Designing a nanobody against a cyanobacterial DUF4253 protein

A tryptophan in a surface loop is the landmark of this site on the target, a DUF4253 domain-containing protein from Cyanophyceae. The binder is a nanobody of 125 residues. All structures and outcomes here are computed predictions, and none has been tested in the laboratory.

Target sequence: MIQNRQFEAEIIKLMADYGCYPLWWVSPDKVGDIDPESLPLIPETISRLEKWTEVYDATLNWQDPANSPELSPEAEAAFEKEGISLWKQLQTELAPNYQVVYFSESLGKVLSDPSEL

Starting nanobody: QVQLQESGGGLVQPGGSLRLSCAASGFTFDTLLMSWVRQAPGEGREWVSYIGYHGSFTYYADSVKGRFTIARDNVKNTLYLLMDSLKSDDTAVYYCARLLRRGGLSSNDGLELVWGQGTQVTVSS

Predicted complex (target, then binder):
């Protein structure tokens, strides 16, 4: 009998993308975005995720992508601030079964722990 | 590497129907927004439709709304465009495309497009 003394939490990534849910599988045996309704999240968190996605989607001119609107620096900072807040909320609601990582647009990389900010 | 290959174009009479297909490979990317783009002779490119990964998000240009349907088969990694009630104005080369943002939100310079070679659709009487 092979013993495994460690449990590995499923890894979920918080990352906005066009026309997608903002939650993503990271593990090698699961792919794609995740419907927040399929996770044990409170309705307020689901609503915040939807609104966050709507802000991202509004940065694309769907008729002419080359002429997409630009967020002001203040609006971009607000988007990152809400993203970080959602990240912390997701870690709280989904622990211990899930680990949540966050893709920071401003840093251009995935963060595993808010202390890395 | 992402590769996109369109098929299903051809000659059709006004009022007819066609189904375009796009075979996609190289899915190592997290972004799955897919689109159809067309270019008529002597015209710029027109973004016809978009679909998200799960298929619940769709967008259509006004010029095709109600006549075209975008669909995705995630088992086959194939994108479709079902075109009904075709008109001569629909004559164009149709491209399957993937759109990806690689920059911050305060600049649109970071938008990147990958598309295939296209398939010709000709609507003539």
């Amino acid at each position: 009998m092979i013993q495994n003394r460690q449990f590995e939490a499923e890894i979920i990534k918080l990352m906005a993308d066009y026309g997608c849910y903002p939650l993503w599988w990271v593990s090698p045996d699961k792919v794609g975005d995740i419907d927040p309704e399929s996770l044990p999240l409170i309705p307020e968190t689901i609503s915040r995720l939807e609104k966050w996605t709507e802000v991202y989607d509004a940065t694309l001119n769907w008729q002419d992508p080359a002429n997409s609107p630009e967020l002001s620096p203040e609006a971009e900072a607000a988007f990152e601030k809400e993203g970080i807040s959602l990240w912390k909320q997701l870690q709280t609601e989904l622990a211990p079964n899930y680990q949540v990582v966050y893709f920071s647009e401003s840093l251009g990389k995935v963060l595993s722990d808010p202390s890395e900010l | 590497q992402v590769q996109l290959q369109e098929s299903g174009g051809g000659l059709v009479q006004p009022g007819g129907s066609l189904r375009l297909s796009c075979a996609a490979s190289g899915f190592t990317f997290d972004t799955l927004l897919m689109s159809w783009v067309r270019q008529a002779p002597g015209e710029g490119r027109e973004w016809v439709s978009y679909i998200g990964y799960h298929g619940s998000f769709t967008y259509y240009a006004d010029s095709v709304k109600g006549r075209f349907t975008i669909a995705r088969d995630n088992v086959k990694n194939t994108l479709y465009l079902l075109m009904d009630s075709l008109k001569s104005d629909d004559t164009a080369v149709y491209y399957c495309a993937r759109l990806l943002r690689r920059g911050g939100l305060s600049s649109n310079d970071g938008l990147e497009l990958v598309w295939g070679q296209g398939t010709q659709v000709t609507v003539s009487s």

Numbering runs sequentially along each chain and follows no antibody scheme. The landmark is target Trp62, which the nanobody surrounds with Leu33 from its first binding loop, CDR1, and Tyr50, Phe57 and Tyr59 from CDR2. CDR3 reaches across target Pro65 to the helical residues Tyr56, Glu76 and Phe79. Each candidate is made from the best nanobody so far, the incumbent, and is compared with it.

What happens to predicted binding on changing phenylalanine 57 to glycine, tyrosine 59 to arginine and leucine 111 to proline? Both CDR2 rings rest on target Trp62, with Phe57 also touching target Gly19 and Tyr59 hydrogen bonding to target Gln63. In CDR3, Leu111 lies against target Pro65.

Prediction: Binding becomes much weaker, and no reliable complex emerges. Removing two rings while constraining the CDR3 backbone probably undoes the nonpolar packing, though no single mutation can be blamed.

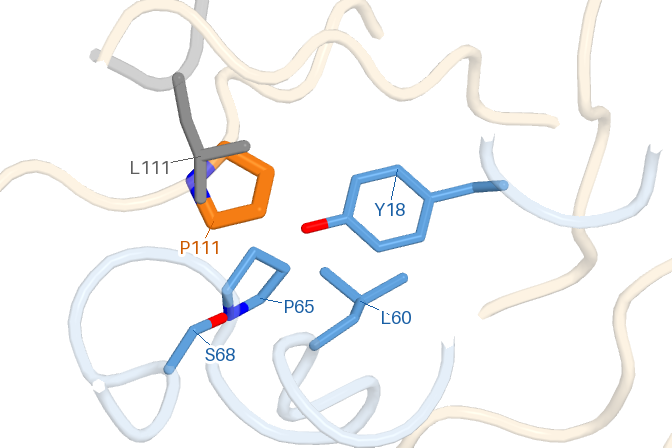
Leucine 111 to proline near target Tyr18, Leu60, Pro65 and Ser68, with the old side chain gray, the new one orange and target residues blue. The close-ups each come from a single predicted structure, whose polar contacts are dashed; the text counts only contacts that most of the models share.

What affinity change is expected from leucine 33 to tyrosine? This CDR1 leucine sits against target Tyr18 and Trp62.

Prediction: A large decrease. The nanobody can no longer be placed with confidence, perhaps because the space beside those two target rings cannot take a longer, rigid side chain with a polar tip.

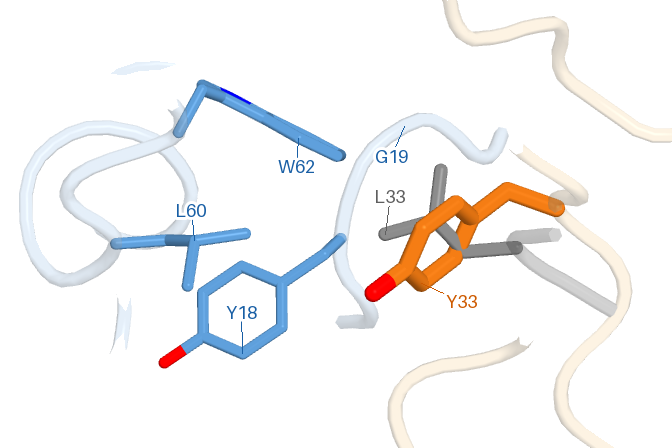
Leucine 33 to tyrosine among target Tyr18, Gly19, Leu60 and Trp62.

Is a candidate with leucine 113 to isoleucine expected to gain or lose affinity? Leu113, in CDR3, has no steady contact with the target.

Prediction: It is likely to gain affinity, and becomes the incumbent. Ile113 only grazes target Pro65, while binder Ser106 now packs against target Glu76. The contacts explain little, although branching nearer the backbone may adjust the shape of CDR3.

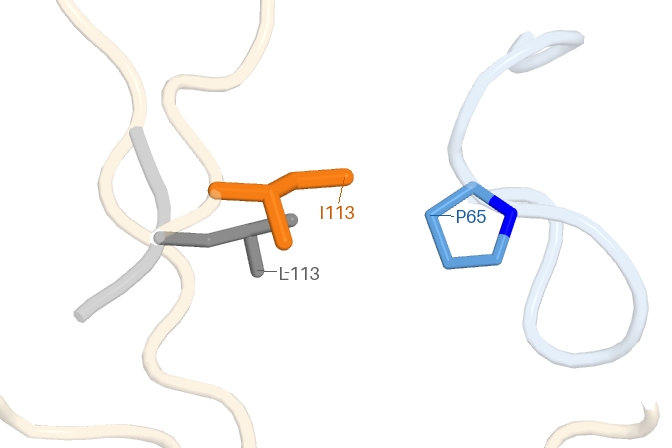
Leucine 113 to isoleucine beside target Pro65.

Is it better, worse or a tie to combine histidine 54 to arginine, glycine 103 to tyrosine and leucine 105 to glycine? His54 in CDR2 touches and hydrogen bonds to target Asp33. In CDR3, Gly103 brushes target Glu105, and Leu105 nestles among target Tyr56, Leu71, Glu76 and Phe79, its backbone bonding to Leu71 and Glu76.

Prediction: Worse, with a shifted pose. Arg54 forms a salt bridge with target Asp33 and meets target Tyr21, but Tyr103 and Gly105 merely skim target Glu105. Binder Arg101 and Ser106 lose their hydrogen bonds to target Tyr18 and Glu76, respectively. The lost leucine packing plausibly outweighs the new charge pair.

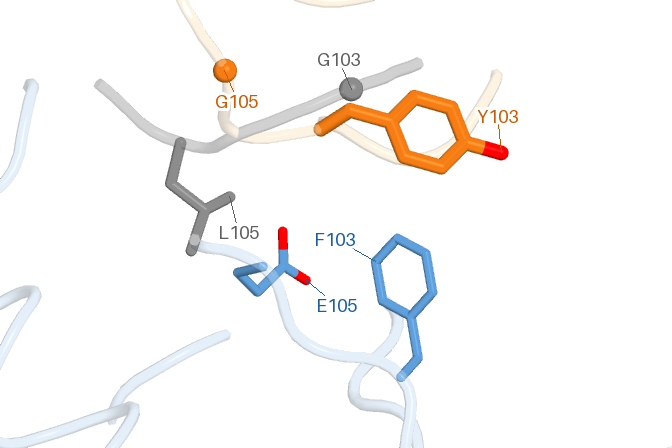
Leucine 105 to glycine and glycine 103 to tyrosine near target Phe103 and Glu105, with the old binder laid onto the new pose.

Should I prioritize serine 106 to tyrosine? This CDR3 serine touches target Glu76 and hydrogen bonds to it through both side chain and backbone.

Prediction: No, modelled binding falls. Tyr106 lies against target Leu71 and Glu76 and keeps the backbone bond, but the side-chain bond disappears, as does the one from binder Leu105 to Glu76. A compact hydrogen bond donor seems to suit this carboxylate better than a bulky ring.

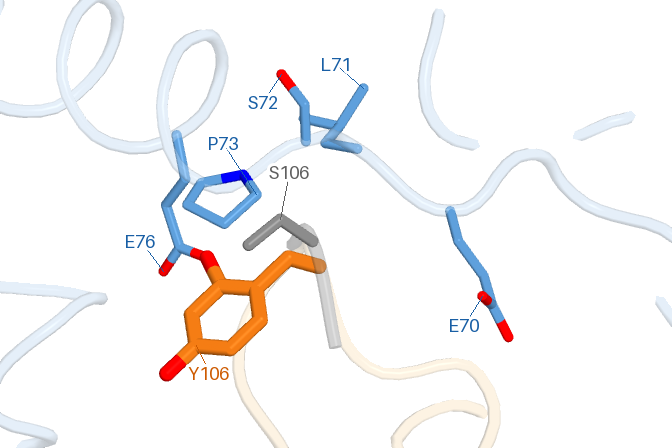
Serine 106 to tyrosine near target Glu70, Leu71, Ser72, Pro73 and Glu76.

Do threonine 31 to valine, histidine 54 to arginine and leucine 105 to glycine give a better predicted binder? Thr31 in CDR1 has no consistent partner, His54 bonds to target Asp33, and Leu105 occupies the pocket lined by target Tyr56, Leu71 and Phe79.

Prediction: No, a far worse one, with no dependable pose. Emptying a hydrophobic pocket is again a plausible cause, but the glycine's effect cannot be separated from the others.

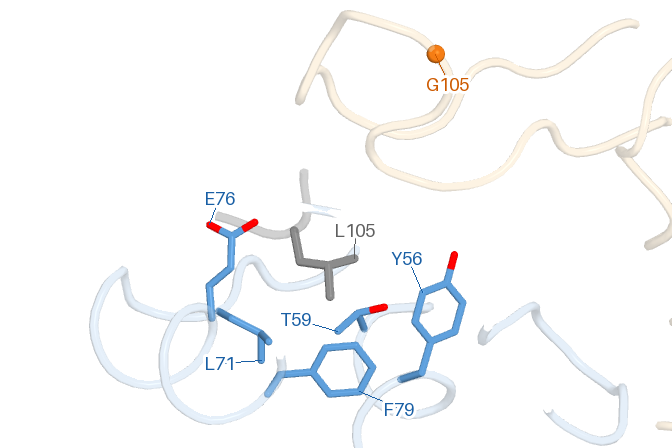
Leucine 105 to glycine, laid onto the earlier pose, with target Tyr56, Thr59, Leu71, Glu76 and Phe79.

What consequence do tyrosine 53 to valine and tyrosine 59 to isoleucine have for modelled binding? These CDR2 tyrosines touch target Gly32 and Trp62, respectively.

Prediction: Binding becomes stronger, and both mutations pass into the incumbent. Val53 meets target Cys20 and Asp33 and makes a backbone-to-backbone hydrogen bond with target Gly19, while Ile59 stays on Trp62. Binder Thr31 reaches target Trp24, though His54 lets go of Asp33. Either mutation could be responsible for the gain.

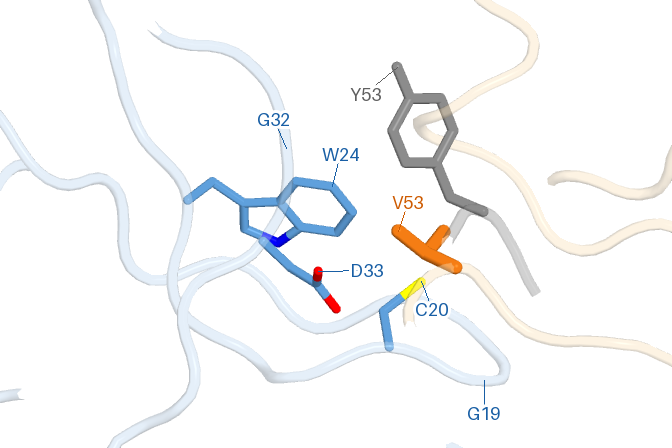
Tyrosine 53 to valine among target Gly19, Cys20, Trp24, Gly32 and Asp33.

What is the expected affinity change for tyrosine 50 to phenylalanine? Tyr50 in CDR2 leans on target Trp62 and hydrogen bonds to its backbone.

Prediction: A decrease. Phe50 still touches Trp62 and adds target Pro65, but has no hydroxyl to make the bond. That polar link is apparently worth more than the extra packing.

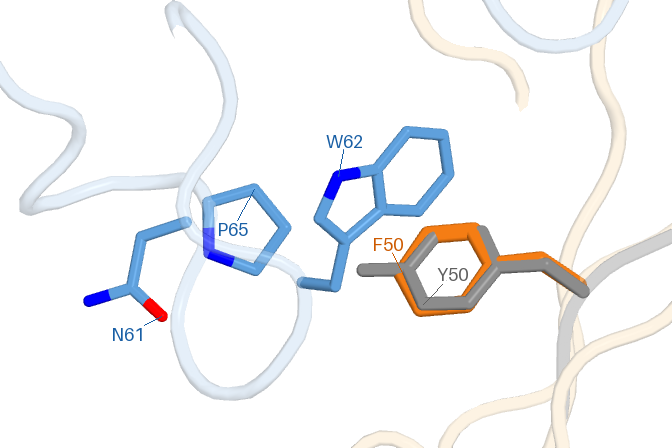
Tyrosine 50 to phenylalanine beside target Asn61, Trp62 and Pro65.

Is returning isoleucine 59 to tyrosine expected to gain or lose affinity? Ile59 in CDR2 rests on target Trp62.

Prediction: It is likely to lose affinity. Tyr59 also touches Trp62, and binder Val53 and His54 gain contact with target Trp24 and Asp33, so the contacts do not explain the loss. This lone reversal does show that isoleucine is favored here.

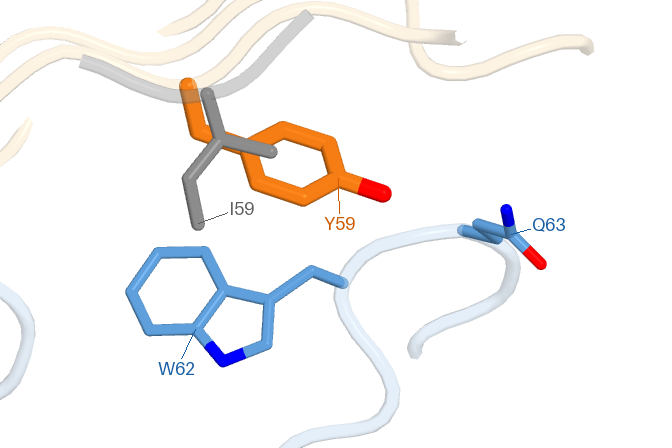
Isoleucine 59 to tyrosine beside target Trp62 and Gln63.

Which tag, better, worse or tie, fits tyrosine 50 to isoleucine, leucine 105 to asparagine and serine 106 to arginine together? Tyr50 bonds to the backbone of target Trp62, Leu105 fills the pocket by target Tyr56 and Phe79, and Ser106 bonds to target Glu76.

Prediction: Worse by a wide margin, and the pose is uncertain. The missing hydroxyl, a polar amide in a mostly oily pocket and a long side chain replacing serine may all contribute.

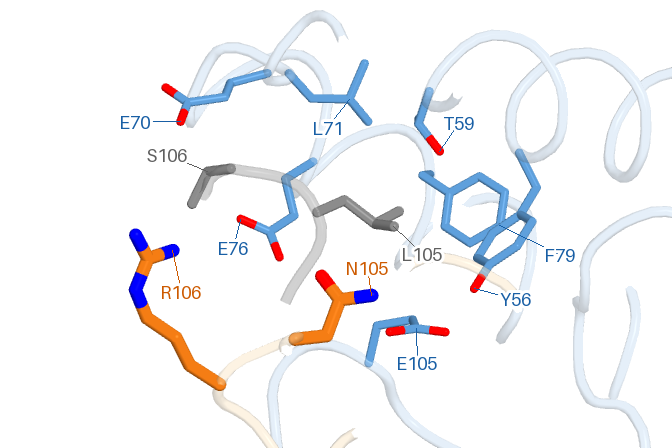
Leucine 105 to asparagine and serine 106 to arginine, laid onto the earlier pose, near target Tyr56, Leu71, Glu76 and Phe79.

Should I prioritize a candidate with histidine 54 to valine and phenylalanine 57 to lysine? In the incumbent's CDR2, His54 touches target Cys20 and Tyr21, and Phe57 spans target Gly19 and Trp62.

Prediction: No, computed binding falls sharply. Val54 hardly reaches target Asp33, and Lys57 keeps Gly19 but loses Trp62. Binder Val53 also gives up its backbone bond to Gly19. A flexible, charged lysine is probably a poor substitute for a ring beside tryptophan, although the valine may share the blame.

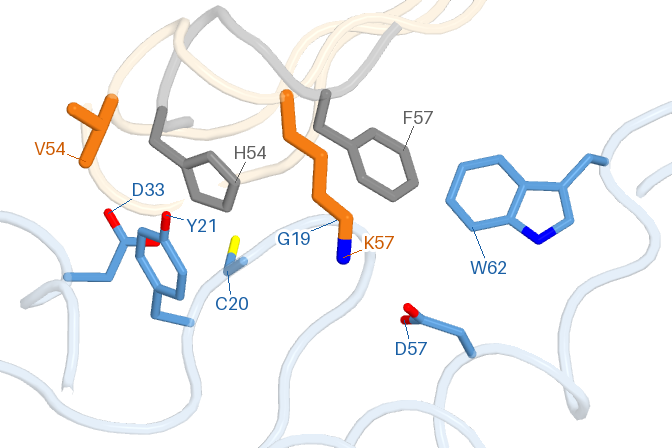
Phenylalanine 57 to lysine and histidine 54 to valine near target Gly19, Cys20, Tyr21, Asp33 and Trp62.

Is a candidate with histidine 54 to tryptophan, phenylalanine 57 to glutamine and serine 106 to asparagine predicted to bind better? His54 lies on target Cys20 and Tyr21, Phe57 on target Gly19 and Trp62, and Ser106 bonds to target Glu76.

Prediction: No, it is predicted to be far worse. Without a trustworthy pose, crowding at binder position 54 and lost aromatic packing at 57 remain guesses.

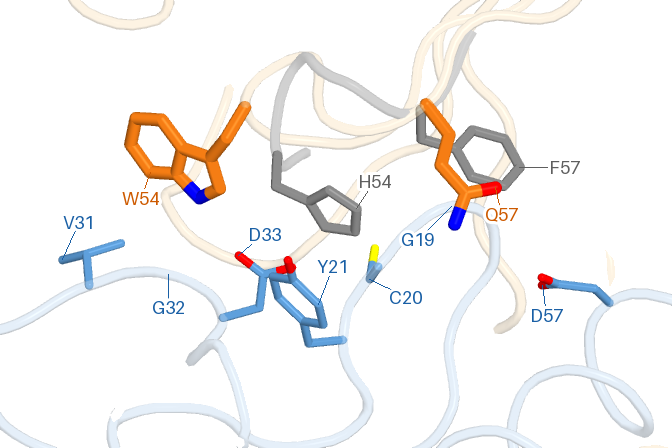
Histidine 54 to tryptophan and phenylalanine 57 to glutamine, laid onto the earlier pose, near target Gly19, Cys20, Tyr21 and Asp33.

What do tyrosine 50 to leucine and glycine 104 to histidine do to predicted binding? Tyr50 holds target Trp62 through packing and a hydrogen bond, while Gly104 in CDR3 lightly touches target Glu76 and Glu105.

Prediction: Binding becomes much weaker, and the nanobody sits differently. Leu50 contacts target Pro65 instead of Trp62, and His104 just grazes Glu105. Losing the tyrosine's bond is a likely factor, and the loop may also miss glycine's flexibility.

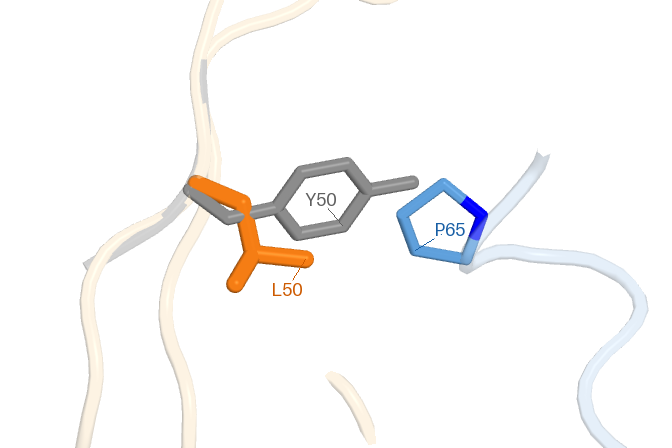
Tyrosine 50 to leucine near target Pro65, with the old binder laid onto the new pose.

How is affinity expected to change with valine 53 to tyrosine and asparagine 108 to arginine? Val53 bonds to target Gly19 and touches target Cys20 and Asp33. Asn108 in CDR3 bonds to the backbone of target Ser68 and, through its own backbone, to target Glu70.

Prediction: It decreases. Tyr53 trades the valine's contacts for target Trp24 and Gly32. Arg108 stretches along target Ala66, Asn67 and Glu70, keeping the Glu70 bond but losing Ser68. A short amide may match that loop's backbone better, though this pair does not isolate it.

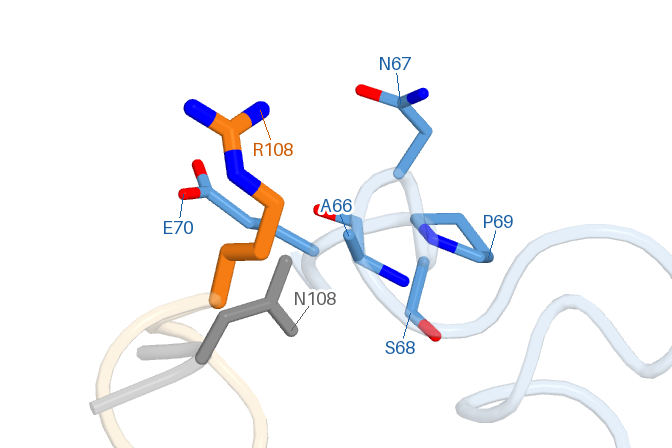
Asparagine 108 to arginine along target Ala66, Asn67, Ser68, Pro69 and Glu70.

Is a gain or a loss of affinity expected from leucine 105 to isoleucine, serine 106 to asparagine and serine 107 to arginine? Along CDR3, Leu105 fills its pocket and bonds through its backbone to target Leu71 and Glu76, Ser106 bonds to Glu76, and Ser107 brushes target Glu70.

Prediction: Neither; affinity probably holds, and the incumbent stays. Ile105 loses the backbone bonds but still meets target Tyr56, Leu71 and Phe79. Asn106 bonds to Glu76, and Arg107 finds no steady partner. Keeping a hydrophobic side chain beside a small donor seems to preserve what matters.

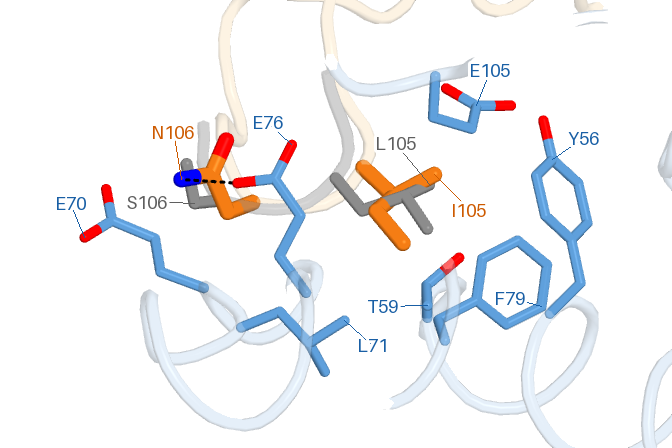
Leucine 105 to isoleucine and serine 106 to asparagine near target Tyr56, Leu71, Glu76, Phe79 and Glu105.

Do phenylalanine 29 to aspartate, leucine 32 to histidine and valine 53 to tyrosine make a better predicted binder? In CDR1, Phe29 has no stable target contact and Leu32 scarcely reaches target Asp17. Val53 bonds to target Gly19 and touches target Cys20 and Asp33.

Prediction: Yes, it is predicted to be better, and all three mutations are kept. His32 hydrogen bonds to Asp17 and rests against it and target Trp24. Tyr53 covers target Trp24, Gly32 and Asp33, binder His54 regains its bond to Asp33, and Asp29 has no steady partner. Histidine's polar ring plausibly suits a spot between a carboxylate and a tryptophan, but the credit belongs to the set.

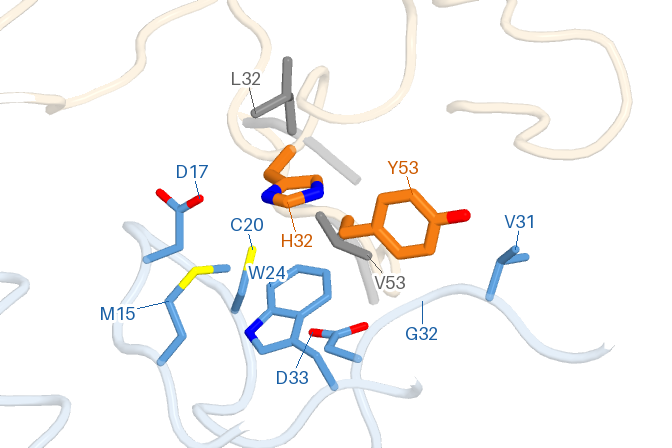
Valine 53 to tyrosine and leucine 32 to histidine near target Asp17, Trp24, Gly32 and Asp33.

That candidate is the best overall, and is predicted to bind far better than the start. It carries phenylalanine 29 to aspartate, leucine 32 to histidine, tyrosine 59 to isoleucine and leucine 113 to isoleucine, with position 53 back at its original tyrosine.

Final nanobody: QVQLQESGGGLVQPGGSLRLSCAASGFTDDTHLMSWVRQAPGEGREWVSYIGYHGSFTIYADSVKGRFTIARDNVKNTLYLLMDSLKSDDTAVYYCARLLRRGGLSSNDGLEIVWGQGTQVTVSS

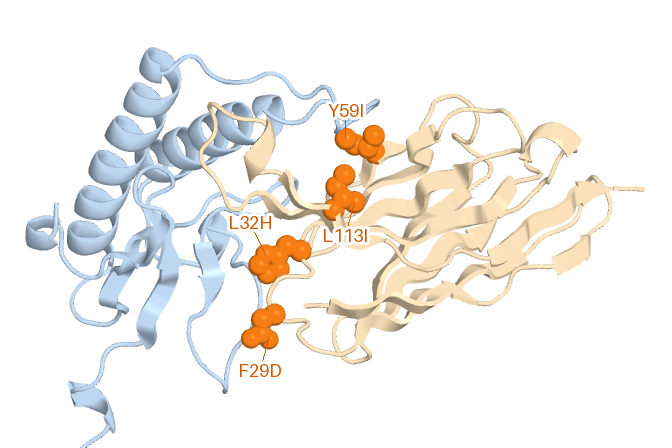
The whole final complex, with the target pale blue, the binder pale orange and side chains that differ from the start as orange spheres.

The predictions favor a close, largely nonpolar collar around target Trp62: leucine at binder position 33, phenylalanine at 57, isoleucine rather than tyrosine at 59, and a tyrosine at 50 whose hydroxyl reaches the target backbone. Binder Trp47, Leu99 and Leu111 cover target Pro65, with isoleucine preferred nearby at 113.

In CDR3, they favor leucine or isoleucine at 105 for the pocket of target Tyr56, Leu71 and Phe79, a small donor such as serine or asparagine at 106 for target Glu76, and asparagine at 108 for target Ser68. Where the target presents Asp17, Trp24 and Asp33, the preferred design offers polar rings, with histidines at 32 and 54 and tyrosine at 53.

The clearest things to avoid, each modelled alone, are tyrosine at binder position 33, 59 or 106 and loss of the hydroxyl at 50. Combined mutations also argue, less directly, against glycine or a polar residue at 105 and against giving up the aromatic ring at 57.